A binder at this site had to satisfy two kinds of chemistry at once. The target, NAC domain-containing protein 41-like from Rubiaceae, presents nonpolar and aromatic side chains that favor burial, next to a charged arginine and a strand edge whose backbone needs hydrogen-bond partners. Covering the first kind of surface risks stranding the polar groups of the second.

The target sequence was: MAHPRNSSGDGKQVLNLPFGYRFYPTNDQVIHYLKQKILGGELPADIIPTIDVYSHNPDQLPLDKFKYGVAGEWFFFTHRLAGDLPTTDGYWSPAGLPAEIGLDNRIIGFKQVVDFYWGHSPNGTKSNWTMYEYRLNPDQLDGKVDETTQAKVQNFVACRARNKDKFQPTATGGAIQERIGSLPTNELEFLSSAVMDGGANELAIMPDGKETAPLISAHRIL

The starting design, a 66-residue minibinder, was: DESEEERHEIILELLKKFLKTFKKSNKKFEKAAKKNSFLAAFKLDPEDFKEVFLDMMKKLFEKLFQ

Structure prediction before any mutation:
Amino acid sequence: MAHPRNSSGDGKQVLNLPFGYRFYPTNDQVIHYLKQKILGGELPADIIPTIDVYSHNPDQLPLDKFKYGVAGEWFFFTHRLAGDLPTTDGYWSPAGLPAEIGLDNRIIGFKQVVDFYWGHSPNGTKSNWTMYEYRLNPDQLDGKVDETTQAKVQNFVACRARNKDKFQPTATGGAIQERIGSLPTNELEFLSSAVMDGGANELAIMPDGKETAPLISAHRIL
Amino acid sequence: DESEEERHEIILELLKKFLKTFKKSNKKFEKAAKKNSFLAAFKLDPEDFKEVFLDMMKKLFEKLFQ
Repeated sequence: MAHPRNSSGDGKQVLNLPFGYRFYPTNDQVIHYLKQKILGGELPADIIPTIDVYSHNPDQLPLDKFKYGVAGEWFFFTHRLAGDLPTTDGYWSPAGLPAEIGLDNRIIGFKQVVDFYWGHSPNGTKSNWTMYEYRLNPDQLDGKVDETTQAKVQNFVACRARNKDKFQPTATGGAIQERIGSLPTNELEFLSSAVMDGGANELAIMPDGKETAPLISAHRIL
Repeated sequence: DESEEERHEIILELLKKFLKTFKKSNKKFEKAAKKNSFLAAFKLDPEDFKEVFLDMMKKLFEKLFQ
């Protein structure tokens, strides 16, 4: 019978989004993606790459392979070994116990904080980098995979990489969680007023390299 | 100047068209996201939208006034 087409790294679909849309999942949504990846379900555009995350200093992570995140966040899949994971110049170390992720009165997965330290364990210096490591509750796979696959996926995790310095409010204020998901009504009104008054000089200052997918491409998704 | 006033009017009309198109595209996407849990993880960041919009405005002004 035909092979499943949902292999890791397929990358054949292009994800086209309206301007300003960023990947900012809830915990249960991250678990949903992880489950779909494990079961071989088709993910639109294969946007979350699989890399060996914990073998790198965080400044050596291939951040350009994930361009959809909010400022200061990136997503990867990886295989996880237990305990501290040394790198060239530091180590990744779990912080505290995993937190349970619930949905509909069931525990669907777990979230572990993993901090990066410069230097040698256990005397390193804590960096600005944290991984929020998501692990599927194995009972979500009951009856859906064989024992070999179950054992393999026990250590397959999703990582939300965050740089605390880059993951902060903009110069105009407001934490990302306070502003995300809202239509920028105030900005639209401000920009419209500035154009009507002929005061476009302040609006001509633009950051380089911040373009998103064009609106025309967004129509193909919707 | 009449020529400058005409260019300001063109920019205003392009801005209005862009905002109308964006609002329509946004509404379409949000409707699709209700039906697709993968798309539901994508959310509008207004600051990111502002940067793209301002870049577009800069390019338009450069084209029309230079």

All structures here were computed, and every change in binding is a prediction rather than a measurement.

The binder had two helices joined by loops and a short strand, which paired with the target's strand. Each candidate carried two replacements and was compared with the parent sequence, meaning the best design up to that point. Replaced residues always belong to the binder, and the residues they touch belong to the target.

The first candidate combined K28R and F29Q in the first helix. Lys28 only grazed His219, whereas Phe29 lay against Leu17, Pro18 and Tyr21. Predicted binding was greatly reduced. The binder adopted a different pose, in which its new glutamine reached Pro18 and Tyr21 but not Leu17, and Arg28 had no lasting partner. Putting a polar amide on a nonpolar patch was the likelier cause, although the replacements were not tested separately.

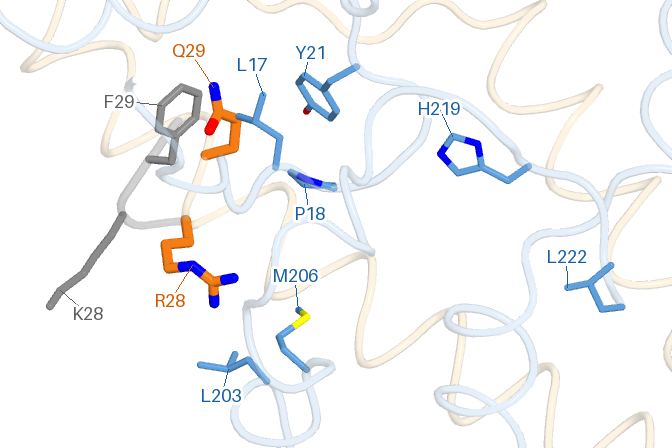
F29Q and K28R with target Leu17, Pro18 and Tyr21, showing old side chains in gray, new ones in orange and target residues in blue. Throughout, dashed lines are the polar contacts of just the one model drawn; the text counts only contacts that most of the models share.

S25L and N26D altered the same helix. Ser25 brushed Pro18 and Leu215, while Asn26 rested on Tyr21 and hydrogen-bonded to it. The modelled interaction got much weaker. In a different pose, Asp26 kept the hydrogen bond without the packing, and Leu25 found no steady contact. Added bulk or a new negative charge may have suited this face of the helix poorly.

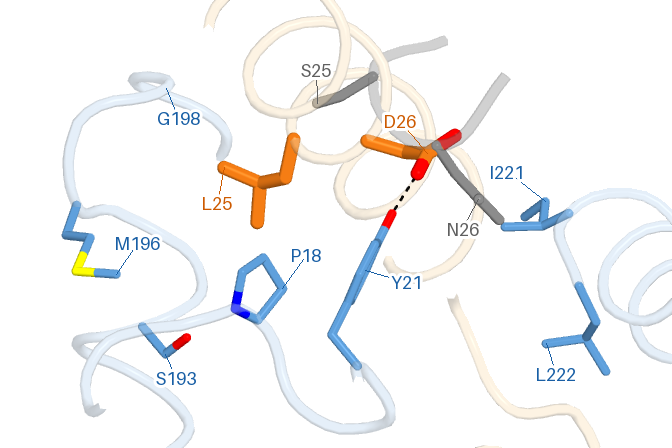
N26D and S25L with target Pro18 and Tyr21.

Next came F22W in the first helix and A41M just before the strand. Phe22 touched Phe19 and Leu183; Ala41 touched Phe23 and Pro25 and paired its backbone with Tyr24. Predicted binding improved, and this candidate became the parent sequence. Trp22 left Leu183 but stayed on Phe19 and hydrogen-bonded to its backbone, something a phenylalanine ring cannot do. Met41 kept alanine's contacts and extended to Gln29 and Tyr33. As the pose shifted, binder Phe38 gained Ala45 but lost a backbone hydrogen bond to Tyr33. Either larger side chain could have supplied the benefit.

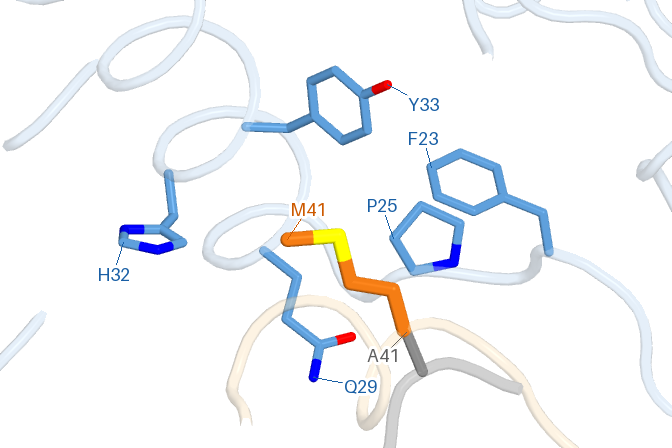
A41M with target Phe23, Pro25, Gln29, His32 and Tyr33.

E30M and K43Y replaced two charged residues. Glu30, in the first helix, packed and hydrogen-bonded against Tyr21. Lys43, on the strand, paired its backbone with Arg22, hydrogen-bonded to Gln29 and the Tyr24 backbone, and touched Ile180. Predicted binding was essentially unchanged, so the parent sequence stayed. Met30 hardly reached Tyr21, while Tyr43 kept the strand pairing and lay against Tyr24. That new packing may have offset the lost hydrogen bonds.

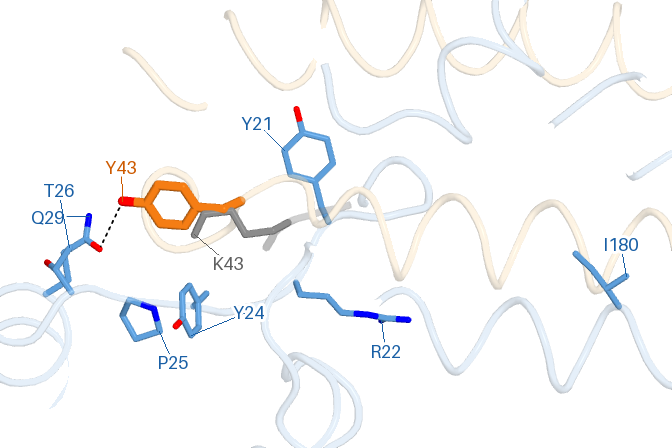
K43Y with target Arg22, Tyr24, Gln29 and Ile180.

Another candidate paired L44M on the strand with V52Y in the second helix. Leu44 covered Gly20 and Tyr21 and made a backbone hydrogen bond with Gly181; Val52 touched Phe19. The modelled interaction got weaker. Both new side chains kept the old packing partners, but the pose shifted and the Gly181 bond disappeared. Flexible methionine may have fitted less snugly than leucine.

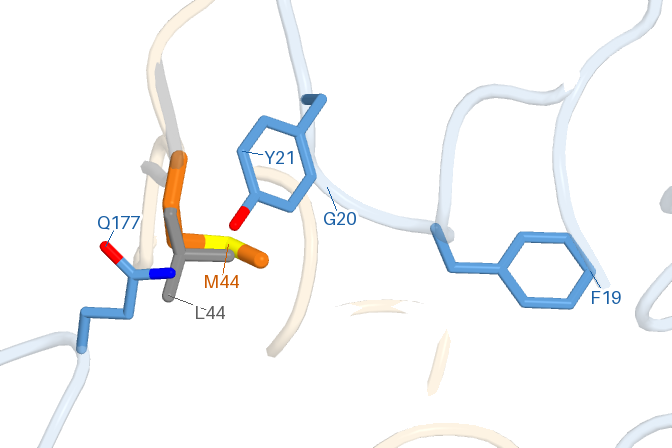
L44M with target Phe19, Gly20 and Tyr21, the old binder laid onto the new pose.

F38Y and M41P both fell in the loop preceding the strand. Phe38 sat among Leu15, Tyr33, Pro44 and Ala45, and Met41 spanned Phe23, Pro25, Gln29 and Tyr33. Predicted binding was reduced. Pro41 preserved methionine's partners, but Tyr38 left Leu15 and Ala45 for His32, Gln36 and Leu43, hydrogen-bonding to Gln36 and, through the backbone, Tyr33. The hydroxyl may have drawn the ring out of its nonpolar seat, though proline could also have strained the loop.

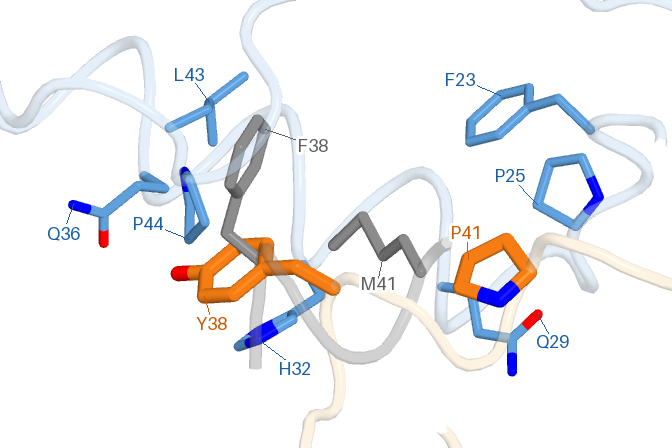
M41P and F38Y with target Phe23, Pro25, His32, Gln36 and Pro44.

With A32M and E62R, one position changed in each helix, and neither original residue had a steady target contact. The result was a weaker modelled interaction. Met32 remained unengaged and Arg62 merely skimmed Gly199. The pose shifted, with binder Asp48 leaving Gly20 and binder Leu44 gaining Ile180, but these contacts offer no clear explanation.

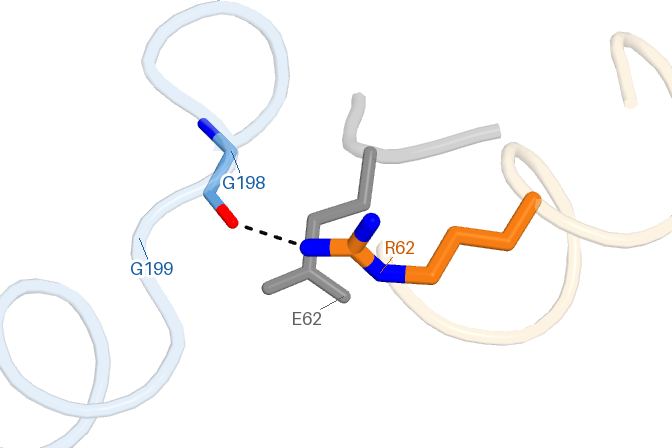
E62R with target Gly198 and Gly199, the old binder laid onto the new pose.

K43R and L44N changed adjacent strand residues: the lysine that bonded to Arg22, Tyr24 and Gln29, and the leucine over Gly20 and Tyr21. Predicted binding fell. In a different pose, Arg43 still bonded to Arg22 and Gln29, whereas Asn44 held only Tyr21, losing both Gly20 and the Gly181 bond. Asparagine was probably a poor substitute for leucine's nonpolar surface.

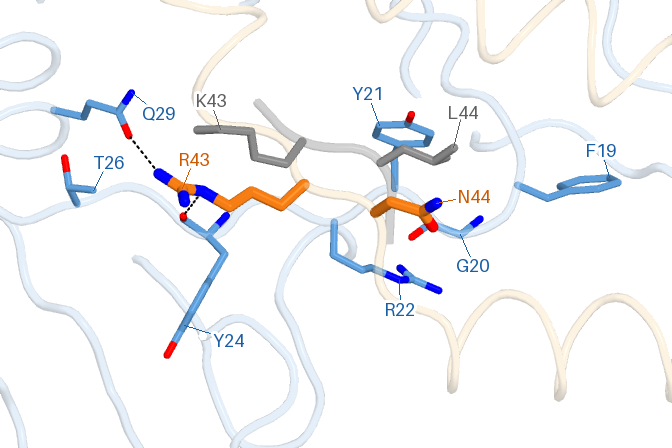
K43R and L44N with target Gly20, Tyr21, Arg22, Tyr24 and Gln29.

The following candidate carried N26S and D45L. Asn26 was bonded to Tyr21. Asp45, just past the strand, paired its backbone with Gly20, touched Ile180 and formed a salt bridge with Arg179. The modelled interaction got far weaker. No reliable pose emerged, so new contacts could not be assigned. Aspartate often caps the start of a helix, and leucine may have removed such support along with the charge.

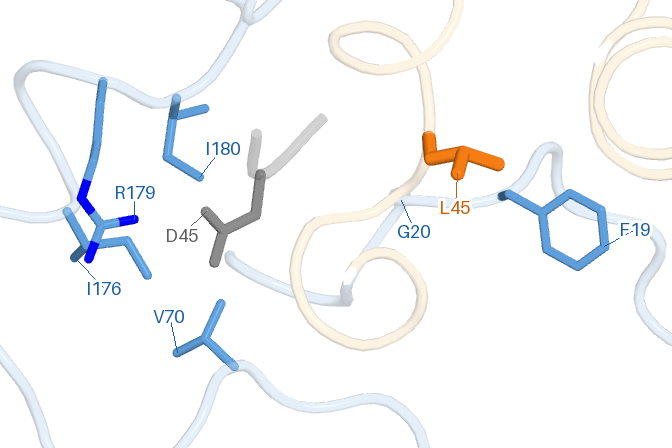
D45L with target Gly20, Arg179 and Ile180, the variant laid onto the earlier design's pose.

L39Q and A40P returned to the loop before the strand, where Leu39 had no persistent partner and Ala40 just grazed Gln29. Predicted binding dropped sharply, and the binder could not be placed with confidence. So little direct contact cannot explain the loss. Proline restricts the backbone and may have distorted the loop that positioned binder Phe38 and Met41.

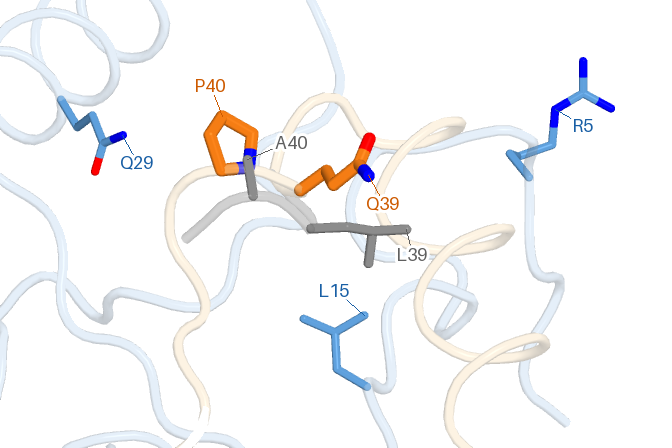
A40P and L39Q with target Arg5, Leu15 and Gln29.

L44I and D48E each kept the chemical class of the original residue. Leu44 lay over Gly20 and Tyr21, and Asp48, in the second helix, touched Gly20 and formed a salt bridge with Arg22. Predicted binding was reduced. Glu48 preserved those contacts, but Ile44 lost Gly20 and the Gly181 bond. Since methionine and asparagine had also accompanied losses here, leucine's particular shape seemed to matter.

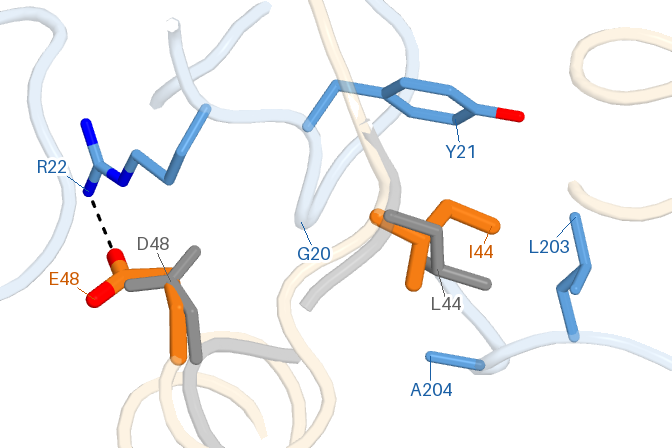
L44I and D48E with target Gly20, Tyr21 and Arg22, the old binder laid onto the new pose.

In the first helix, L15Q replaced a leucine with no steady contact, and E30P replaced the glutamate bonded to Tyr21. The modelled interaction weakened. In a different pose, Gln15 packed and hydrogen-bonded against Ile216, while Pro30 made no stable contact. Methionine had been tolerated at position 30 without the Tyr21 bond, so helix disruption by proline, or the change at 15, was a likelier cause.

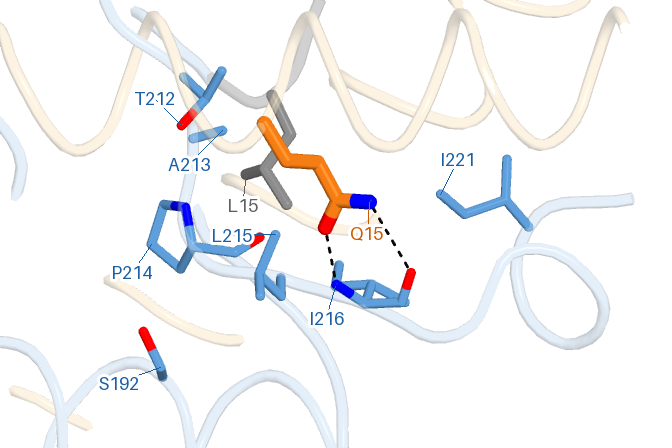
L15Q with target Pro214, Leu215 and Ile216.

S25A and N26A revisited the serine now resting on Pro18 and the asparagine bonded to Tyr21. The modelled interaction got stronger, and both replacements entered the parent sequence. Ala25 only brushed Pro18, and Ala26 packed on Tyr21 without a hydrogen bond. With the shift in pose, binder Leu44 gained Ile180 and binder Leu19 lost Leu188. Alanine favors helices more than serine, asparagine or aspartate and is less bulky than leucine, so a steadier, closer-fitting helix is a plausible explanation.

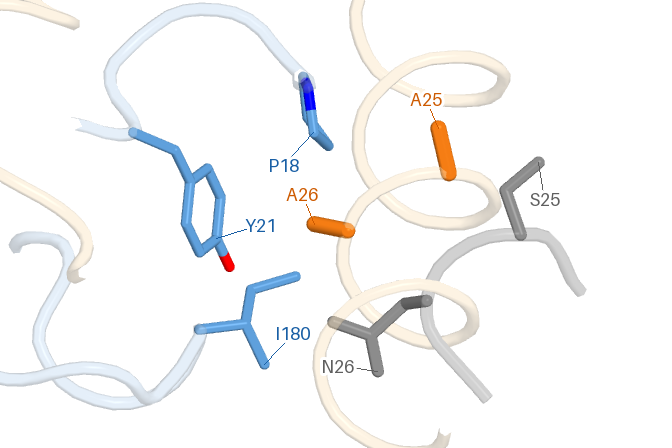
N26A and S25A with target Pro18, Tyr21 and Ile180.

F38H and K43E were then made together. Phe38 by now touched Leu15, Tyr33, Pro44, Ala45 and Ile47, and Lys43 bonded to Arg22, Tyr24 and Gln29. This reduced predicted binding. His38 gained Leu43 but lost Leu15, Ala45 and Ile47, and Glu43 kept only the backbone pairing with Arg22. Like tyrosine, the more polar histidine apparently filled the nonpolar seat less well, though the charge reversal may have contributed.

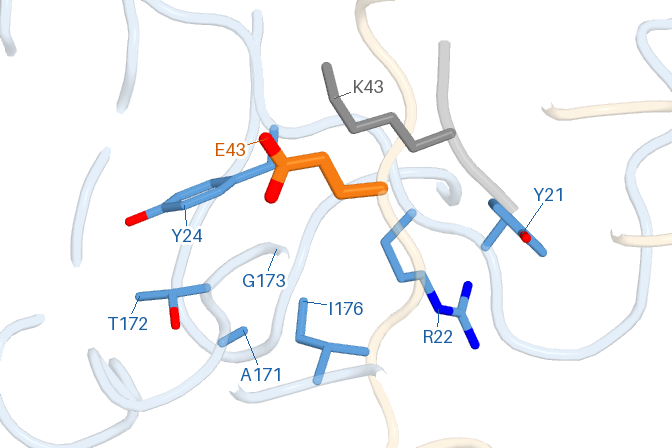
K43E with target Tyr21, Arg22 and Tyr24.

K43P changed that strand lysine again, alongside F61R at a second-helix position lacking steady contact. Predicted binding stayed about level, and the parent sequence was retained. Although the pose differed, Pro43 still paired with Arg22 and packed on Tyr24, while Arg61 remained unengaged. As with tyrosine at 43, the lysine's side-chain hydrogen bonds appeared dispensable.

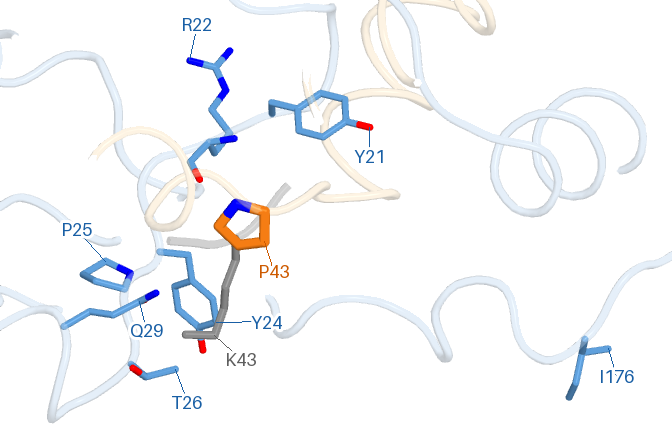
K43P with target Arg22, Tyr24 and Gln29.

L12E altered a first-helix leucine with no lasting partner, and V52Y again replaced the valine on Phe19. The modelled interaction was neither clearly stronger nor weaker, leaving the parent sequence in place. Glu12 barely reached Glu187, and Tyr52 stayed on Phe19. Tolerance of tyrosine here suggested that L44M caused the earlier loss, though the sequence background had since changed.

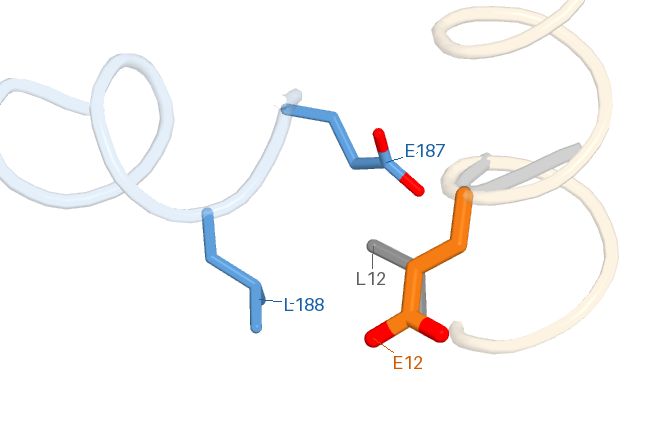
L12E with target Glu187 and Leu188, the old binder laid onto the new pose.

The best design overall carried F22W, S25A, N26A and A41M. Its interface was modelled with confidence, and its predicted binding was much improved over the start.

Its sequence was: DESEEERHEIILELLKKFLKTWKKAAKKFEKAAKKNSFLAMFKLDPEDFKEVFLDMMKKLFEKLFQ

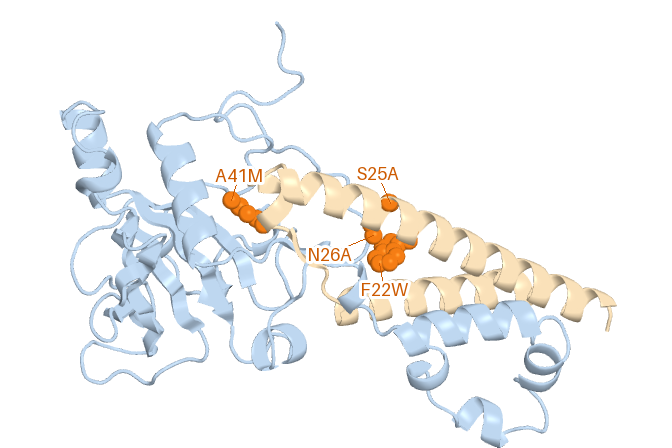
The whole final complex, with the target pale blue, the binder pale orange and the side chains that differ from the start as orange spheres.

The predictions favored a binder that paired its backbone with target Gly20, Arg22 and Tyr24 and covered the nonpolar surface on either side. At one end, binder Phe38, Met41 and Phe42 supplied large hydrophobic side chains to the patch formed by target Leu15, Phe23, Pro25, Tyr33 and Ile47. At the other, binder Trp22, Phe18, Phe49 and Val52 surrounded target Phe19, with tryptophan adding a hydrogen bond. Around target Pro18, Gly20 and Tyr21, the preferred binder residues were phenylalanine at 29, leucine at 44 and small, helix-forming alanines at 25 and 26. Binder Asp48 provided an acid for target Arg22, and Asp45 appeared worth keeping, while positions 43 and 52 allowed some variety.

Because replacements came in pairs, these preferences remain inferences. The predictions argued against more polar residues at binder positions 29 and 38, against substitutes for Leu44, and against proline in the first helix or the loop before the strand. They favored well-fitted packing and a compatible backbone over simply adding hydrogen bonds.